Student: We have a nanobody against a bacterial addiction module antidote protein of the HigA family.

Target: MTQDKRTEVISHPGEILKEEFLDELDVSISQLAGAIDVTRARVNEIVRGKRGITADTALRFGLFFKTSPEFWMNLQRQYDLVLAASKLVDILPTLRHIDEIRVR

Starting design: QVQLVESGGGLVQAEGSLRLSCLVSGDVFIFYILGWYRQAPGKQREFVARIDSDGGTIYADSVRGRFTISKDNSKKTLYLQMGSLQPEDTAVYYCRLLQGTSYWGQGTQVTVSS

The predicted pose of the binder on its target:
């Protein structure tokens, strides 16, 4: 494959939460929200892809799911970069490299 | 990218023990989840155990107390120590890496005779 990794379609971290954690471990949105002391709406918005994972959320998920908080932050980072790259596909090739500036 | 190769399966009598290994190679992130899954004939693949890069573990209820997941970072190897094996543990066991993308091994057969 010759495609740039950043142009690939990637799941929102909420899809990973739903499919790989909640469904797999048989945990409901209500159970998770109660256990980590956040509203059901907050968790539901993450599951539906309407809300990203902040550091606060990553720490709460890390404690509950026995993961590093950085696991969750990396899912969010990957998603954010892929999404931004897709929006910038026509712009990025027009930008200059540092080498085009430093040689004066 | 990432390759996972399971080994250590075989035939064992009920109440016996086996240790499965999974050699992990390629571009593994610093933060990941490694896990074991199994699939018996005619059944869906099911979760067995998982271990986080920092060492946190979760087990399926059916194996808690009998199976132990562990890893050796220097050998890049994931383990599943299986004790008190029963015929219902008979399955193909798969190693899995989750780091955004999922990667799966080809599996190793475990057969527990009564």
């Amino acid at each position: 494959m010759t495609q740039d990794k950043r142009t690939e379609v990637i799941s929102h971290p909420g899809e990973i939460l739903k499919e790989e954690f909640l469904d797999e471990l048989d945990v409901s949105i209500s159970q998770l929200a109660g256990a980590i002391d956040v509203t059901r709406a907050r968790v539901n918005e993450i599951v539906r892809g309407k809300r990203g994972i902040t550091a606060d959320t990553a720490l709460r998920f890390g404690l509950f799911f026995k993961t590093s908080p950085e696991f969750w932050m990396n899912l969010q980072r990957q998603y954010d970069l892929v999404l931004a790259a897709s929006k910038l596909v026509d712009i990025l090739p027009t930008l200059r490299h540092i080498d085009e500036i430093r040689v004066r | 990218q990432v390759q996972l190769v399971e080994s250590g399966g075989g035939l064992v009598q009920a109440e016996g023990s086996l240790r499965l290994s999974c050699l992990v190679s390629g571009d593994v992130f610093i933060f990941y989840i490694l896990g074991w899954y199994r699939q018996a004939p005619g059944k869906q693949r099911e979760f067995v155990a998982r271990i986080d890069s920092d060492g946190g573990t979760i087990y399926a209820d059916s194996v808690r107390g009998r199976f132990t997941i562990s890893k050796d970072n220097s050998k890049k190897t994931l383990y599943l120590q299986m004790g008190s094996l029963q015929p219902e543990d008979t399955a193909v066991y798969y190693c899995r890496l989750l780091q955004g993308t999922s990667y799966w091994g080809q599996g190793t057969q475990v057969t527990v005779s009564s």

How does it sit?

Tutor: All structures and binding effects here are computed, and none is measured. Numbering runs sequentially along each chain, without an antibody scheme.

The binder covers a helical surface and an adjoining loop. Its Ile33 and Leu98 meet target Phe71, with Ile33 also against Phe21, while Phe47 and Ile58 cover target Leu25. Binder Arg96 and Arg50 form salt bridges with target Glu20 and Glu24 respectively, and Tyr37 hydrogen-bonds to Glu24. Binder Phe31 and Asp52 meet the target loop around Ser68. Each candidate is compared with the reference, the best design so far.

Student: What does S53Y do in CDR2?

Tutor: Predicted binding is much weaker. Ser53 grazes target Ser68, whereas tyrosine finds no lasting contact. The ring may be hard to accommodate here, though so little lost contact hardly explains the drop.

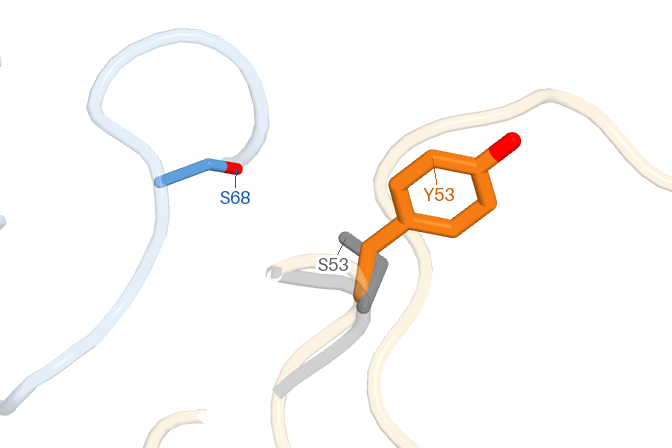
S53Y near target Ser68, with the old side chain gray, the new one orange and target residues blue. Only one of the repeated predictions is pictured each time, with dashes for its possible hydrogen bonds; the text goes by what most predictions agree on, which may be fewer bonds.

Student: And S102I, in CDR3?

Tutor: It comes out ahead in the prediction and becomes the reference. Serine has no consistent partner, but isoleucine rests against target Glu20, whose side-chain carbons offer a nonpolar surface. Binder Phe31 also gains contact with target Phe71, and Leu98 with Phe21, suggesting a snugger fit overall.

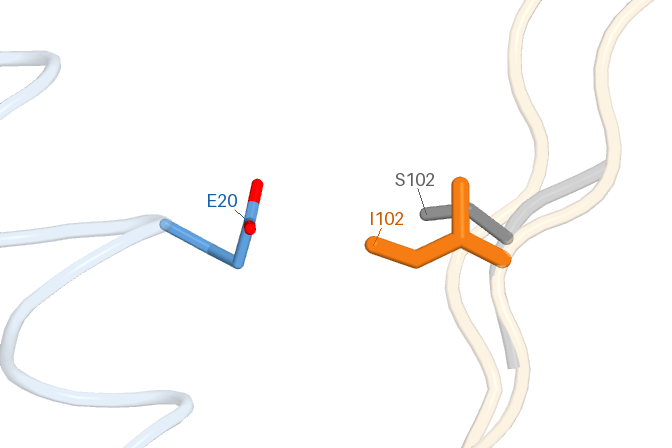
S102I with target Glu20.

Student: What about F29L/I58P?

Tutor: That candidate falls far behind in the prediction. Either residue at CDR1 position 29 only brushes target Gln78. In CDR2, proline keeps Ile58's contact with target Leu25 but loses Phe65. Binder Ser53 gains a hydrogen bond to target Ser68 as Asp52 loses one, and the recently gained Ile102 and Leu98 contacts disappear. Proline may distort the backbone, but its effect isn't isolated.

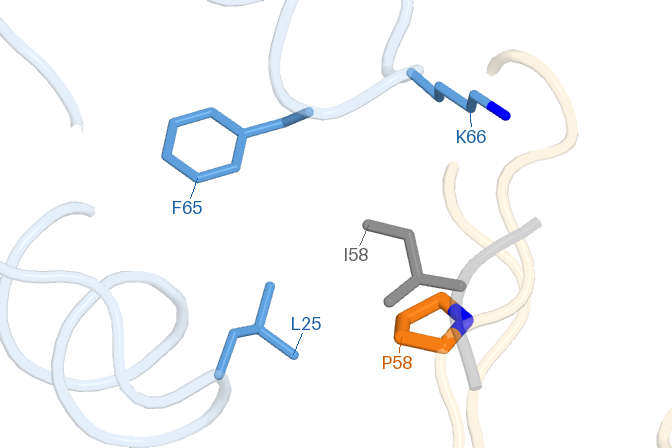
I58P with target Leu25, Phe65 and Lys66.

Student: How does I33E fare in CDR1?

Tutor: It is expected to be a much weaker binder, with no reliable placement on the target. Ile33 lies against target Phe21 and Phe71, and burying a charge beside those rings is probably costly.

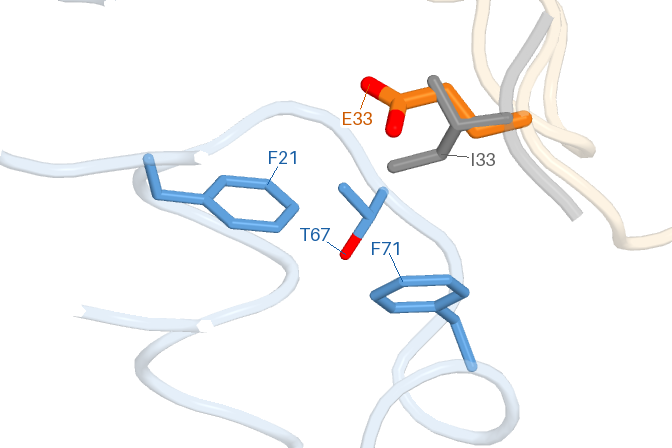
I33E laid onto the reference pose, with target Phe21, Thr67 and Phe71.

Student: What happens with D54S in CDR2?

Tutor: Predicted binding is far weaker, and the complex becomes uncertain. Asp54 only skims target Ser68, so the contacts don't explain this. It might help shape the binder's loop.

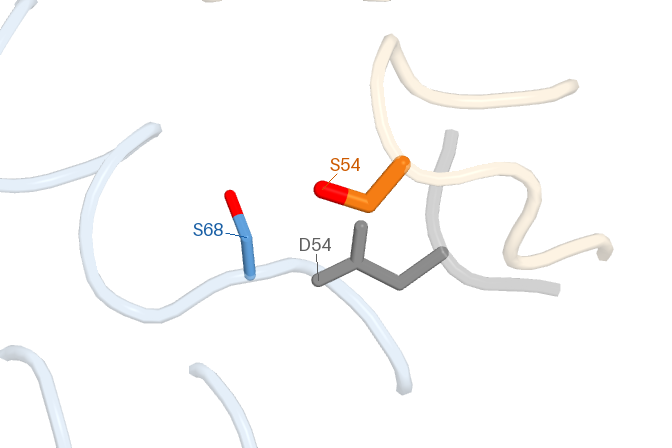
D54S near target Ser68.

Student: Suppose we combine F31L/D52E/G56S/R96E.

Tutor: The candidate comes out far behind in the prediction, without a dependable pose. It replaces Phe31's ring against target Ser68, Glu70 and Phe71, lengthens Asp52 at the target loop, and adds a side chain near target Lys66. It also reverses the charge of Arg96, which in the reference pairs with both target Glu20 and Glu24. Repulsion is plausible, but any of these could contribute.

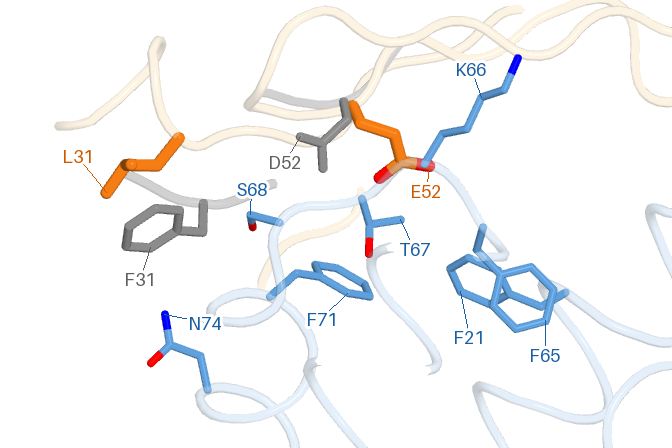
F31L and D52E laid onto the reference pose, with target residues including Thr67, Ser68 and Phe71.

Student: And G56D alone, in CDR2?

Tutor: Expected binding is much weaker, and no arrangement is convincing. Gly56 hardly reaches target Lys66. An aspartate might seem a natural partner for that lysine, but a nearby opposite charge guarantees no salt bridge, and the contacts leave the cause open.

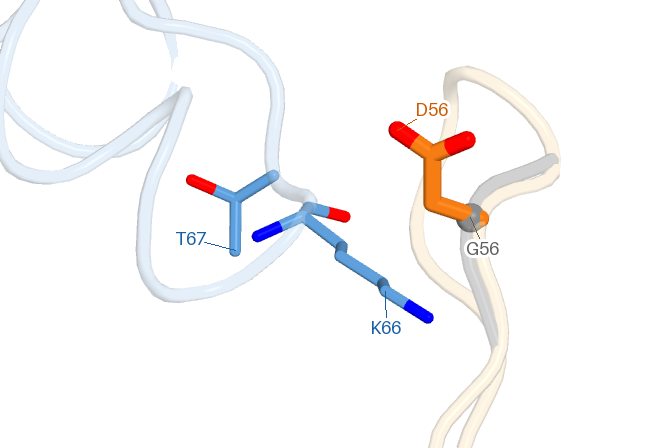
G56D laid onto the reference pose, with target Lys66 and Thr67.

Student: What comes of I33V/S53T/G100F/I102P?

Tutor: It trails by a wide margin in the prediction and has no trustworthy pose. Valine shortens the side chain on the target's phenylalanines, threonine adds bulk near target Ser68, and proline replaces the isoleucine on target Glu20. In CDR3, a ring replaces a glycine lying close to target Leu75 and Gln78. Lost packing and crowding are both possible.

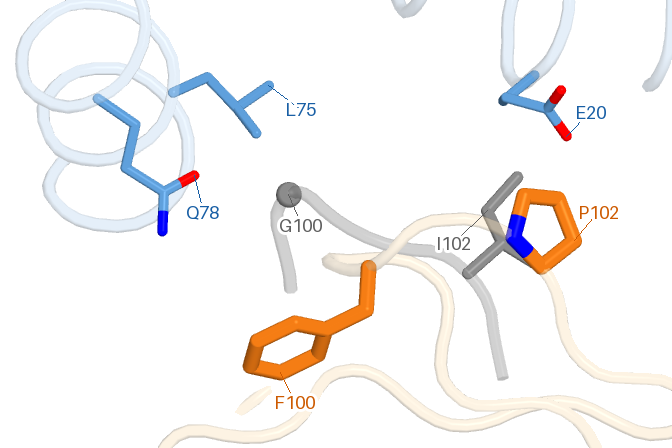
G100F and I102P laid onto the reference pose, with target Glu20, Leu75 and Gln78.

Student: How about I58L?

Tutor: It is expected to be a far weaker binder. Isoleucine fits against target Leu25 and Phe65, while leucine leaves both for Lys66, and binder Phe31 loses target Phe71. The two side chains are isomers, so the position of the branch seems to matter.

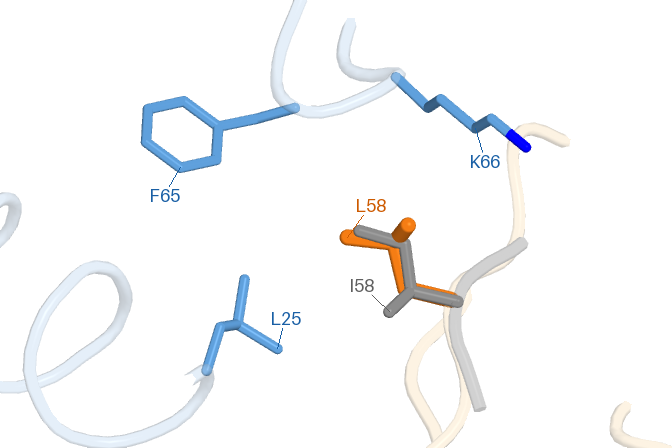
I58L with target Leu25, Phe65 and Lys66.

Student: Where does F31H/R96K land?

Tutor: Ahead in the prediction, so both changes carry forward. Histidine keeps phenylalanine's packing against target Ser68, Glu70 and Phe71, and adds a hydrogen bond to Ser68. Lysine preserves the salt bridges to target Glu20 and Glu24. A polar ring plausibly suits that partly polar site, although neither change appears alone.

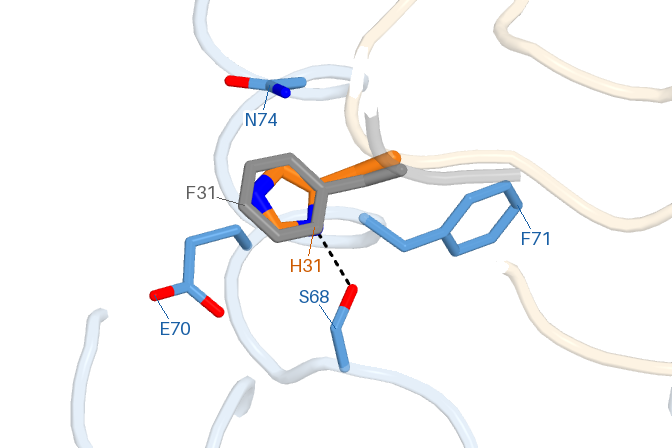
F31H with target Ser68, Glu70, Phe71 and Asn74.

Student: What does G100T/T101N do in CDR3?

Tutor: Predicted binding is about level, so the reference stays. Thr100 settles against target Asn74 and Gln78, going beyond glycine's light touch, while Asn101 merely grazes target Glu8. The backbone of binder Thr57 gains a hydrogen bond to target Lys66, but binder Lys96 loses its salt bridge to Glu24. These may offset each other.

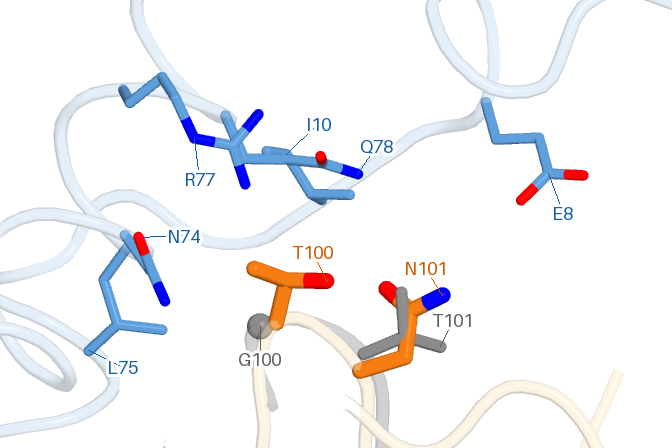
G100T and T101N with target residues including Glu8, Asn74 and Gln78.

Student: And F29L/G56L/G100T/T101N?

Tutor: This is expected to be a stronger binder, and it becomes the reference. Leu56 lies against target Lys66, probably using the lysine's hydrocarbon stretch. Thr100 packs against target Asn74 and Gln78 and hydrogen-bonds to the latter. Leu29 and Asn101 contact little or nothing. Binder Ile33, Asp52 and Thr57 also gain contacts with the target loop.

Since G100T/T101N alone is neutral in the prediction, the added pair appears to tip the balance. Leu56 is the likelier contributor, though it isn't separated from Leu29.

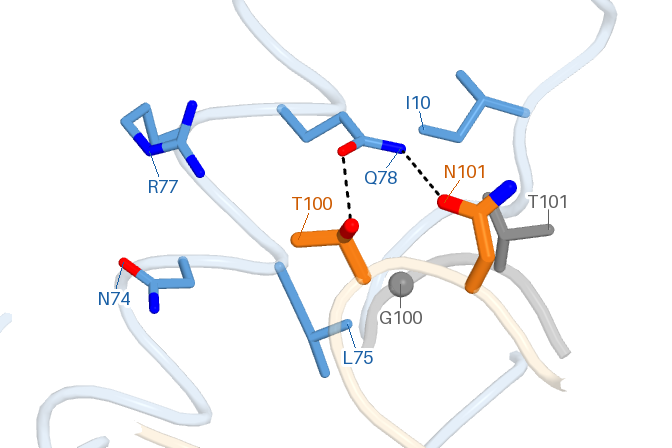
G100T and T101N with target residues including Asn74, Leu75 and Gln78.

Student: How does S53H/Q99V compare?

Tutor: It comes out well behind in the prediction. His53, like tyrosine earlier, gives up serine's slight contact with target Ser68. In CDR3, valine only brushes target Phe71 and Leu75, as Gln99 does. Binder His31 loses target Phe71 and Thr100 loses its hydrogen bond to Gln78, so the harm may be indirect.

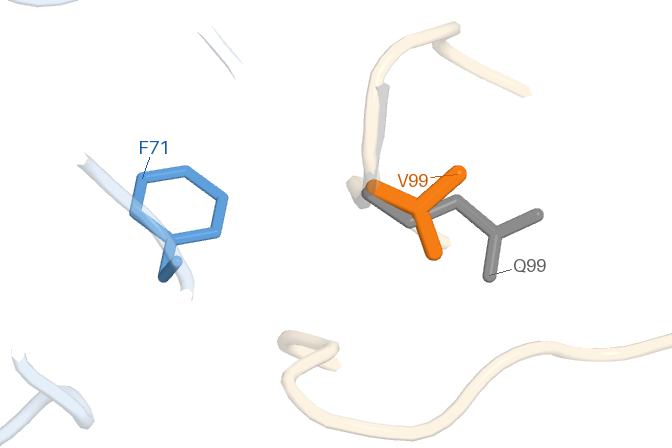
Q99V with target Phe71.

Student: What about I33Y?

Tutor: Predicted binding is much weaker. Tyrosine retains target Phe21 and Thr67 and adds hydrogen bonds to the backbone of Phe65 and Lys66. However, it loses Phe71, and binder Asp52 loses target Lys66. The new bonds apparently cannot make up for isoleucine's compact fit against both rings.

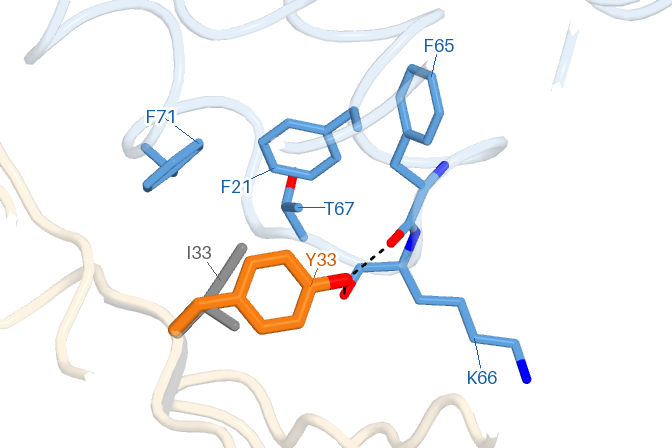
I33Y with target Phe21, Phe65, Lys66, Thr67 and Phe71.

Student: Take I33N/R50Y/L56Y/I102S.

Tutor: That is expected to be a far weaker binder, and its position on the target is unresolved. Asparagine puts a polar group by the target's phenylalanines, and Tyr50 cannot reproduce arginine's salt bridge to target Glu24. Tyr56 replaces the leucine on target Lys66, while Ser102 undoes an earlier predicted gain. Their separate costs are unknown.

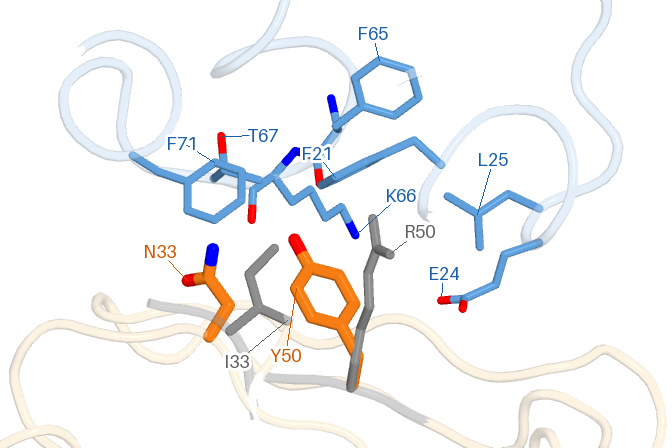
R50Y and I33N laid onto the reference pose, with target residues including Phe21, Glu24 and Phe71.

Student: And H31S/R50F/L98Y/I102L?

Tutor: It lags far behind in the prediction, with no credible pose. Serine removes the ring beside target Ser68, Glu70 and Phe71, and Phe50 removes a charge facing target Glu24. Tyrosine may crowd Leu98's place against target Phe21 and Phe71, while Leu102 reshapes the side chain on Glu20. No single cause can be picked out.

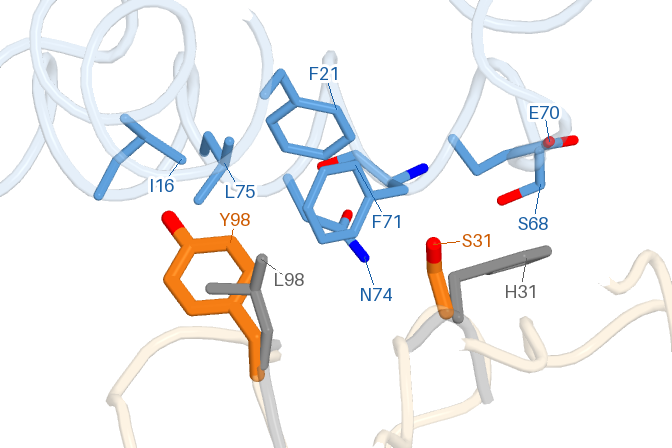
H31S and L98Y laid onto the reference pose, with target residues including Phe21, Ser68 and Phe71.

Student: What is the outcome for D52Y/L56R/L98Q/I102N?

Tutor: Much weaker predicted binding, without a well-defined complex. Tyrosine needs more room than Asp52 beside target Lys66 and Thr67, and Arg56 brings a like charge near that lysine. Gln98 and Asn102 put polar groups where nonpolar ones meet target Glu20 and, for Leu98, both phenylalanines. Any could be responsible.

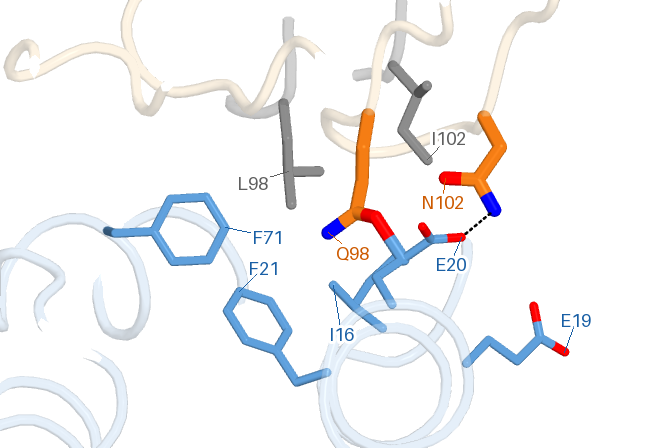
L98Q and I102N with target residues including Glu20, Phe21 and Phe71.

Student: How does H31K/I102G do?

Tutor: The prediction puts it far behind and cannot place it reliably. Lysine could in principle pair with target Glu70, but it lacks histidine's flat ring, and glycine has no side chain to rest on target Glu20. Both may cost packing.

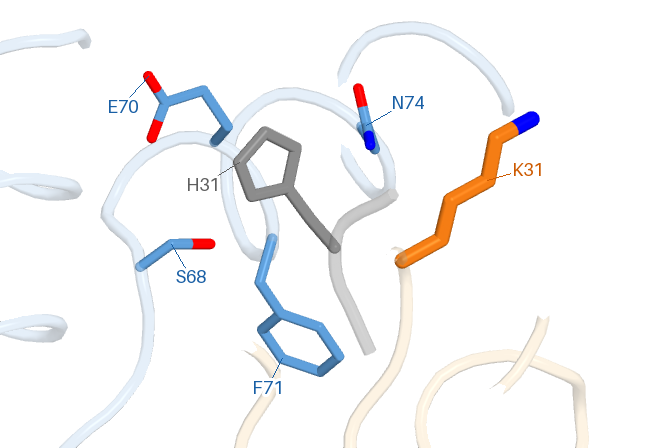
H31K laid onto the reference pose, with target Ser68, Glu70, Phe71 and Asn74.

Student: And I33T/S53T/K96Y/L98F?

Tutor: Expected binding is far weaker, and the pose is doubtful. Thr33 and Phe98 change the polarity and size of the pair on target Phe21 and Phe71, Thr53 adds bulk near target Ser68, and Tyr96 removes the charge paired with target Glu20 and Glu24. Their effects can't be separated.

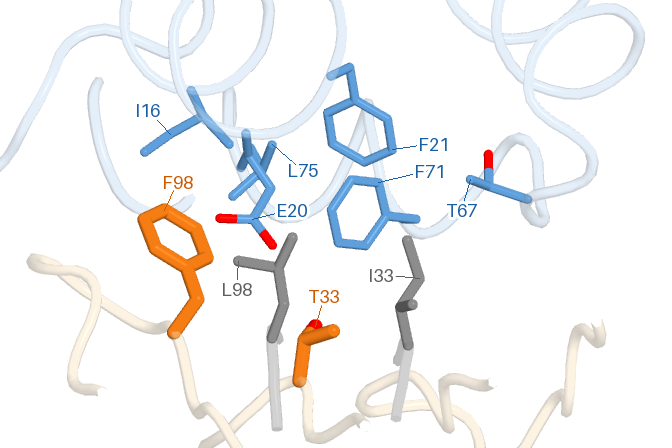
L98F and I33T with target residues including Glu20, Phe21 and Phe71.

Student: Which design is best overall?

Tutor: The one carrying F29L/F31H/G56L/R96K/G100T/T101N/S102I. It is expected to be a much stronger binder than the start, and its interface is predicted with confidence.

Final design: QVQLVESGGGLVQAEGSLRLSCLVSGDVLIHYILGWYRQAPGKQREFVARIDSDGLTIYADSVRGRFTISKDNSKKTLYLQMGSLQPEDTAVYYCKLLQTNIYWGQGTQVTVSS

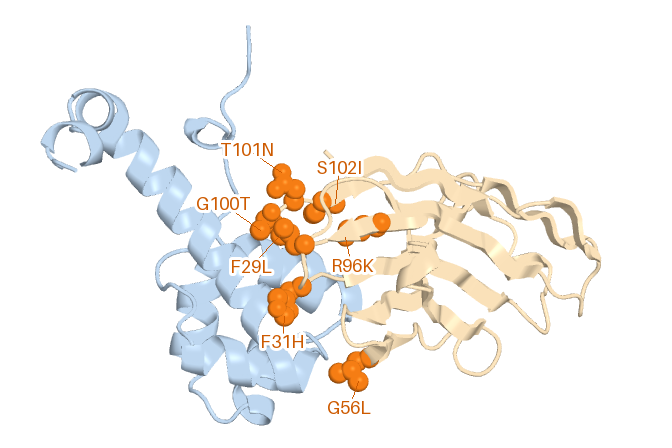
The final complex, with the target pale blue, the binder pale orange and side chains that differ from the start as orange spheres.

Student: So what does this target want from a binder?

Tutor: The predictions favor compact nonpolar side chains on its hydrophobic patch: binder Ile33 and Leu98 against target Phe21 and Phe71, and Ile58 with Phe47 against target Leu25. They favor positive charges at binder positions 50 and 96, facing target Glu20 and Glu24, with binder Tyr37 supplying a hydrogen bond and Ile102 packing against Glu20.

Around the edge, the favored design offers target Ser68 a hydrogen-bonding ring in His31, meets target Lys66 with Asp52 and Leu56, and reaches target Gln78 with Thr100. Those contacts mostly arrive in combinations, so their individual worth is less certain.

The predictions argue against glutamate or tyrosine at binder position 33, leucine at 58, aspartate at 56, a bulky ring at 53 and serine at 54. Every candidate that removes the positive charge at 50 or 96 also falls far behind in the prediction, though always alongside other changes.